Engineer: The target is a possible transcriptional activator of the LysR family, or perhaps one domain of it: MNYKHLYYFWHVAENGHLTQTAQKLHVSQSALSAQIKQLEEWLGTPLFERTGRKLVLTQAGYIARQYADRIFHEGENLVNQLKQGMDGSDLVVRIGHASTMSRNFVEAFIHELVHQQDVQYRLHSMTPDQLFNELADHQIDIALANTSVRGSDKQLWQSRLLARQPVSVIGPPGRDIEQLTDVALRNNNWVLPPENMPLRAAFDMLSAEYNWQPRVLAEADDMAMLRLLARDTGALAVIPDVVVRDELTSGQLKRYLTLPNVFEHFYAITLKRPFEHPMVAKLLQRFV

The starting minibinder is: SKLEKFSDVIKRSIRSGMTEDGLEDLLLIMFFQLSSDDDGSGPTLDEIISAMEELEEFYDEVNR

Analyst: Every structure and binding outcome here is a computed prediction, with no experiment behind it.

Engineer: Assume L26→Q/S36→N goes into the binder. Is binding predicted to drop?

Analyst: Yes, it is predicted to drop, and the mutant has no reliable docked position. Binder L26, on helix 2, rests against target A201 and A202, while S36 has no lasting contact. Putting a polar amide against those alanines is the likelier cause, though the edits are not tested separately. The starting sequence remains the working design.

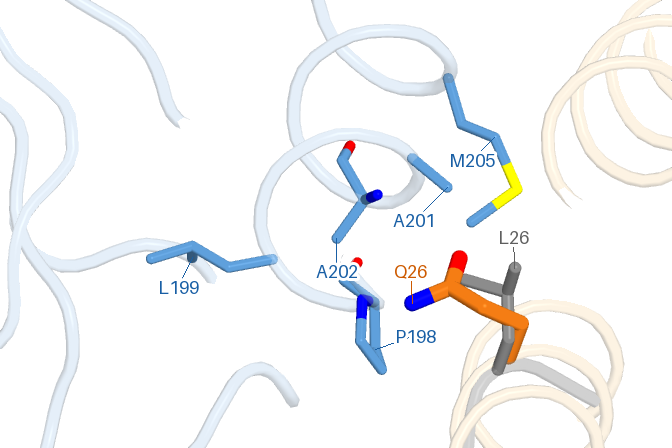
L26→Q near target P198, A201, A202 and M205, with the mutant laid onto the earlier pose, the old side chain gray, the new one orange and target residues blue. Throughout, dashed lines are the polar contacts of just the one model drawn; some don't hold up in repeat predictions, and the text doesn't count them.

Engineer: Is the effect of V9→S on affinity positive, negative or null?

Analyst: Negative, as predicted. Binder V9, on helix 1, nestles against target A201, D204 and M205, whereas the serine mutant cannot be placed with confidence. A small hydroxyl side chain probably covers this largely nonpolar patch too poorly. Valine stays.

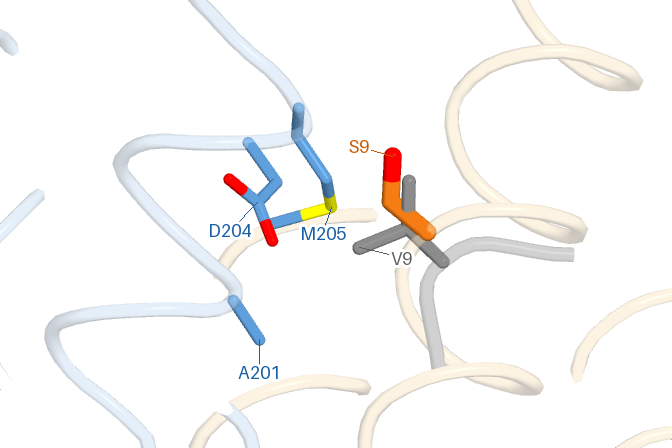
V9→S beside target A201, D204 and M205.

Engineer: Is S13→D/Q33→N predicted to strengthen or weaken binding?

Analyst: It is predicted to weaken it, leaving the binding mode uncertain. Binder S13, on helix 1, hydrogen-bonds to the backbone of target E195, and binder Q33, on helix 2, to that of target P260. Aspartate brings negative charge near a glutamate, and the shorter asparagine may not reach its partner. Either could be responsible, and neither is kept.

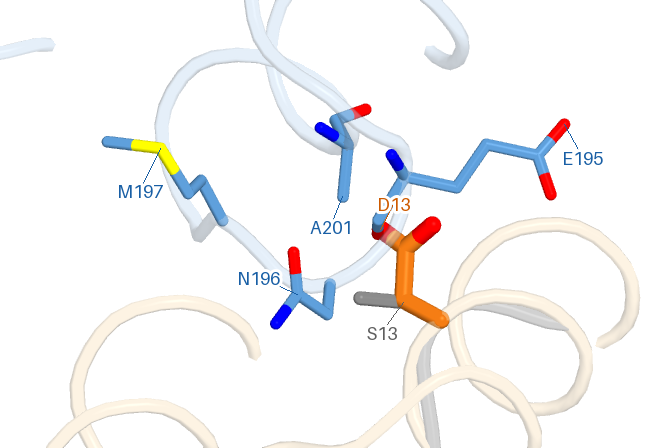
S13→D near target E195, N196, M197 and A201, with the mutant laid onto the earlier pose.

Engineer: What does F6→Y do to binding?

Analyst: It strengthens predicted binding. The helix 1 ring still lies against target M205 and E209, and tyrosine adds a hydrogen bond to E209. Elsewhere, binder M18 and Q33 come to rest on target P198 and P260, respectively. Tyrosine seems to suit a spot where nonpolar surface meets an acidic group, and it joins the working design.

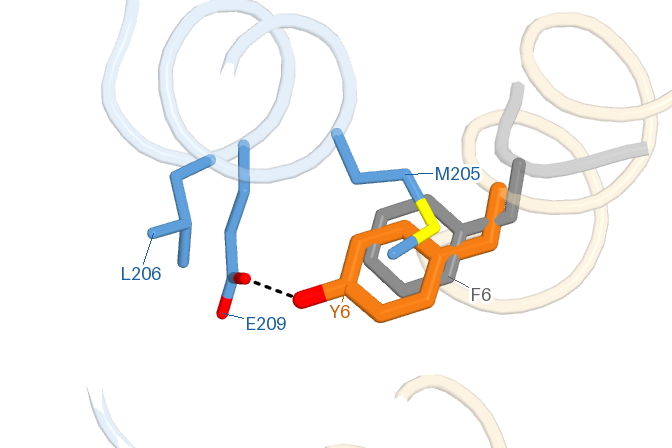
F6→Y with target M205, L206 and E209.

Engineer: Suppose we introduce E20→L. Is binding predicted to drop?

Analyst: No, it is predicted to stay about level. Binder E20, on helix 2, forms a salt bridge with target R150 in the starting model but has no persistent partner in the working design. Leucine leans against R150, apparently to little benefit, so E20 stays.

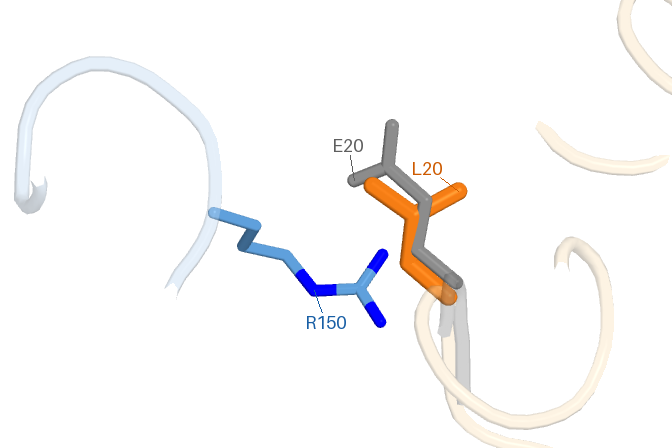
E20→L next to target R150.

Engineer: Is V9→I/Q33→L positive, negative or null for affinity?

Analyst: The predicted effect is positive. Binder I9 meets the same target residues as valine, A201, D204 and M205, with a larger side chain. Binder L33 trades glutamine's contact with target P260 for a place against M205, L206, E209 and Y210.

The binder also shifts. Its loop residue T19 reaches target T147 and hydrogen-bonds to Y267, while its K2 and Y6 lose packing against target E209 and its R12 loses a salt bridge to target D204. Better nonpolar burial plausibly outweighs those losses, but neither edit can be credited alone. Both carry forward.

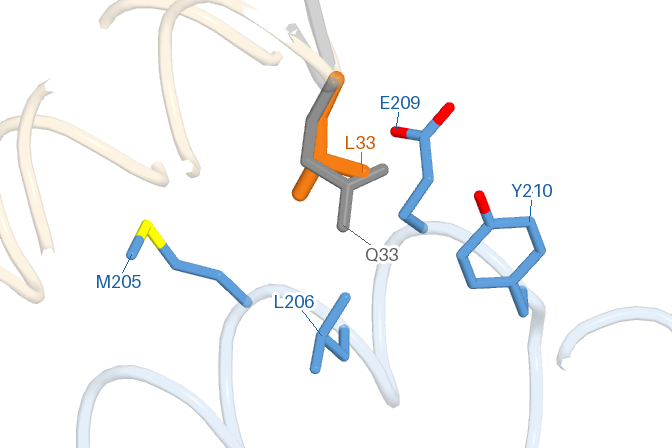
Q33→L among target M205, L206, E209 and Y210, with the old binder laid onto the new pose.

Engineer: Should L26→G strengthen or weaken binding?

Analyst: It is predicted to weaken it. Binder L26 now covers target P198, A201, A202 and M205, but glycine only grazes P198 and M205. The pose moves, and despite new contacts elsewhere, binder T19 loses target Y267 and binder D21 loses target H265. Glycine can also destabilize a helix. With the earlier glutamine mutant, this suggests the position needs nonpolar bulk, and leucine stays.

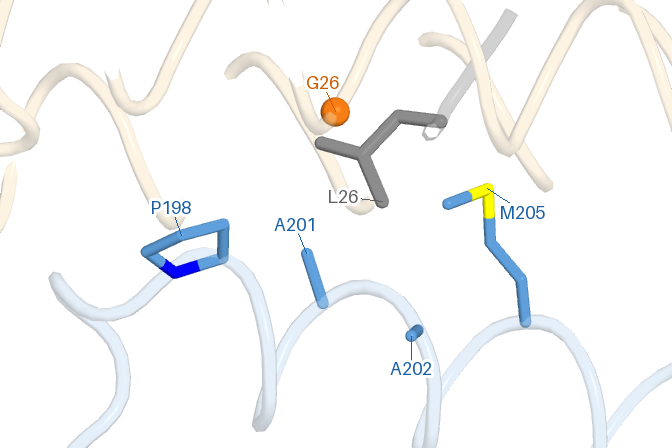
L26→G facing target P198, A201, A202 and M205.

Engineer: How does G22→N affect binding?

Analyst: Predicted binding gets stronger. Binder G22, on helix 2, only brushes target H265. Asparagine hydrogen-bonds to that histidine and fits against target P198, so it appears to fill unused space with a suitable polar group. N22 enters the working design.

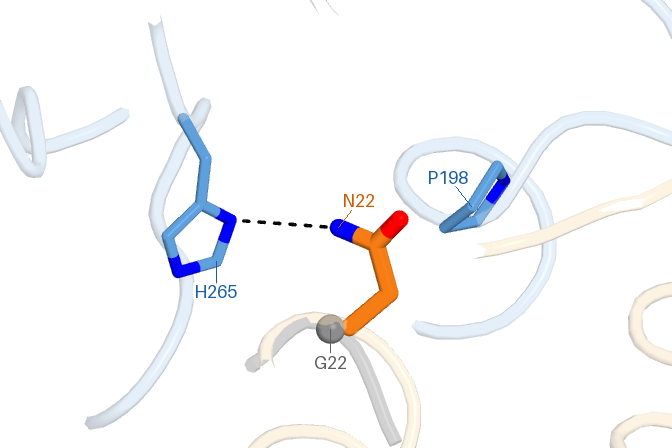
G22→N with target P198 and H265.

Engineer: Assume L33→K/Y59→F is introduced. Is binding predicted to drop?

Analyst: Yes, the predicted drop is large. Binder K33 still touches target E209 and Y210, even hydrogen-bonding to Y210, but gives up leucine's contacts with M205 and L206. Binder Y6 also loses its hydrogen bond to the target's E209 backbone. Binder position 59, on helix 3, has no lasting target contact with either ring. Lost hydrophobic contact at 33 is the likelier explanation, although an effect of F59 on the fold cannot be excluded. Both edits are dropped.

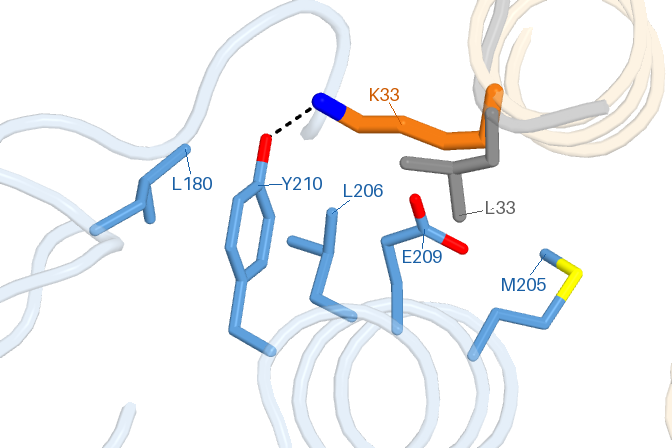
L33→K near target L180, M205, L206, E209 and Y210.

Engineer: Is the effect of D8→K positive, negative or null?

Analyst: Essentially null, by prediction. Neither side chain at this helix 1 position engages the target steadily, which probably explains why reversing the charge matters so little. Binder R12 gains contact with target E195, while binder T19 loses it with target T147. The working design keeps D8.

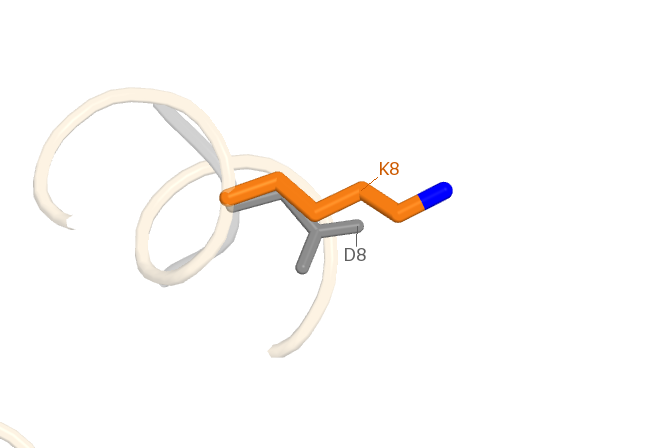
D8→K, with no target residue close enough to be drawn.

Engineer: Is S13→Q/D25→L expected to strengthen or weaken binding?

Analyst: It is expected to weaken it greatly, and no dependable pose emerges. In the working design, binder S13 hydrogen-bonds to the backbone of target N196. Binder D25, on helix 2, forms a salt bridge with target R164 and a hydrogen bond with H265. Leucine can do neither, and glutamine may be too long for serine's spot. The blame cannot be divided, and both original residues stay.

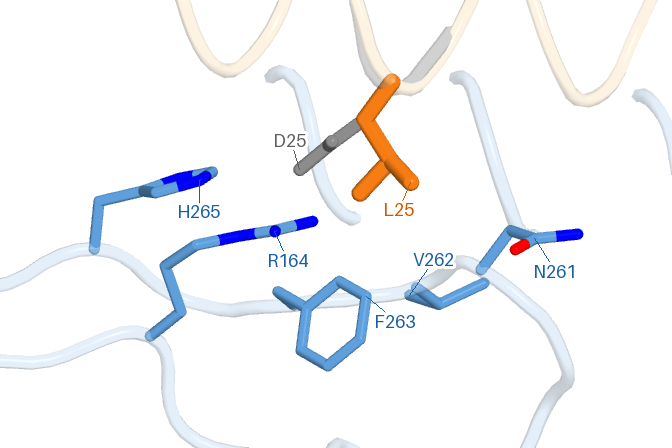
D25→L near target R164, N261 and H265, with the mutant laid onto the earlier pose.

Engineer: What does D60→E do to binding?

Analyst: Nothing notable, as predicted binding holds steady. This helix 3 position makes no sustained target contact before or after, and the charge is unchanged. The edit is not adopted.

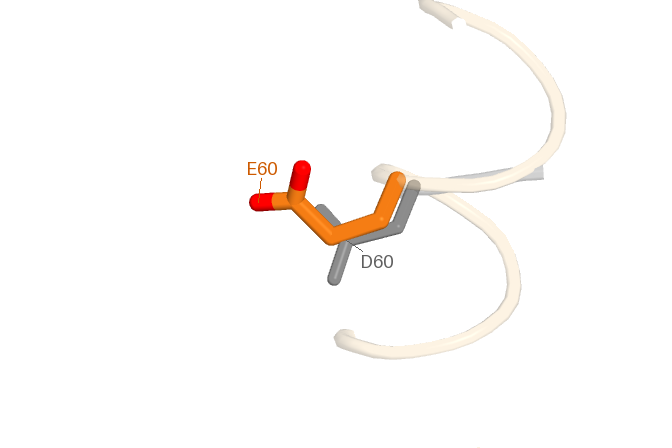
D60→E, with no target residue near enough to be shown.

Engineer: Suppose I9→R goes in. Is binding predicted to drop?

Analyst: Yes, it is predicted to fall sharply. Binder R9 gains a salt bridge with target D204 and a hydrogen bond to the E195 backbone, and still touches A201, but loses isoleucine's contact with M205. Binder Y6 loses its bond to the target's E209 backbone, and binder L26 leaves target P198. As with serine, the inference is that this site needs a compact hydrophobic group, which new polar bonds do not replace. Isoleucine stays.

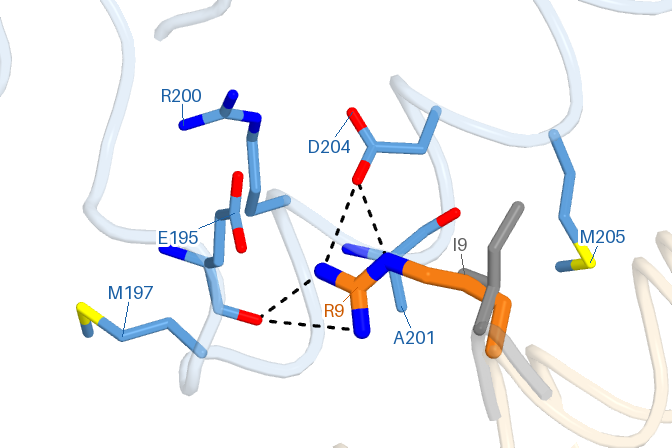
I9→R near target E195, A201, D204 and M205.

Engineer: Is K5→F positive, negative or null for affinity?

Analyst: The prediction is roughly null. Binder K5, on helix 1, only skims target A208, while phenylalanine settles against it. Binder R12 regains its salt bridge with target D204, but binder Y6 loses its bond to the target's E209 backbone. These changes may offset each other, and K5 stays.

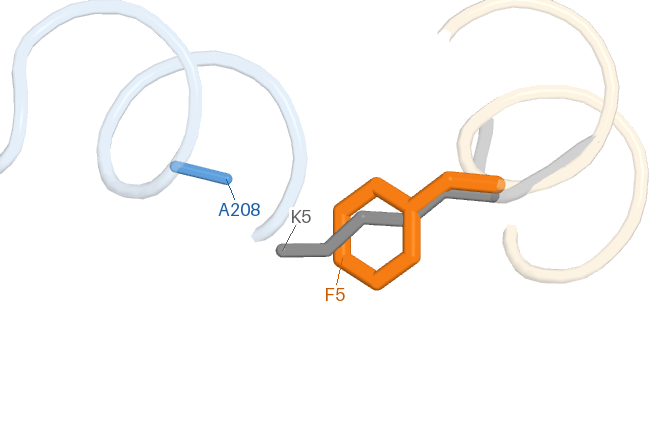
K5→F beside target A208.

Engineer: Which design is best overall, and what does this target want from a binder?

Analyst: The best carries F6→Y/V9→I/G22→N/Q33→L. It has a confidently modelled interface and is predicted to bind far better than the start: SKLEKYSDIIKRSIRSGMTEDNLEDLLLIMFFLLSSDDDGSGPTLDEIISAMEELEEFYDEVNR

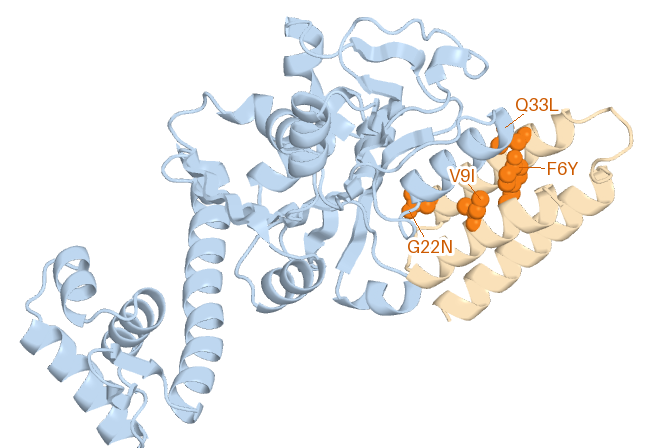
The whole final complex, with the target pale blue, the binder pale orange and side chains that differ from the start shown as orange spheres.

Analyst: The predictions favor hydrophobic cover for the target's helical surface around A201, A202, M205 and L206. Binder I9, L26 and L33 supply it, helped by I10 and I29. Around that patch they favor polar groups with matching partners: binder Y6 with target E209, and binder N22 with target H265. Binder S13, bonded to the target's N196 backbone, and D25, paired with target R164 and H265, look worth preserving, though each is only changed alongside another edit.

They disfavor polar or charged side chains at binder position 9, and probably at 26 and 33, even when new polar bonds form. Stripping position 26 to glycine also costs predicted binding. The edits at binder positions 5, 8, 20 and 60, on the fringe of the interface or away from it, make little predicted difference.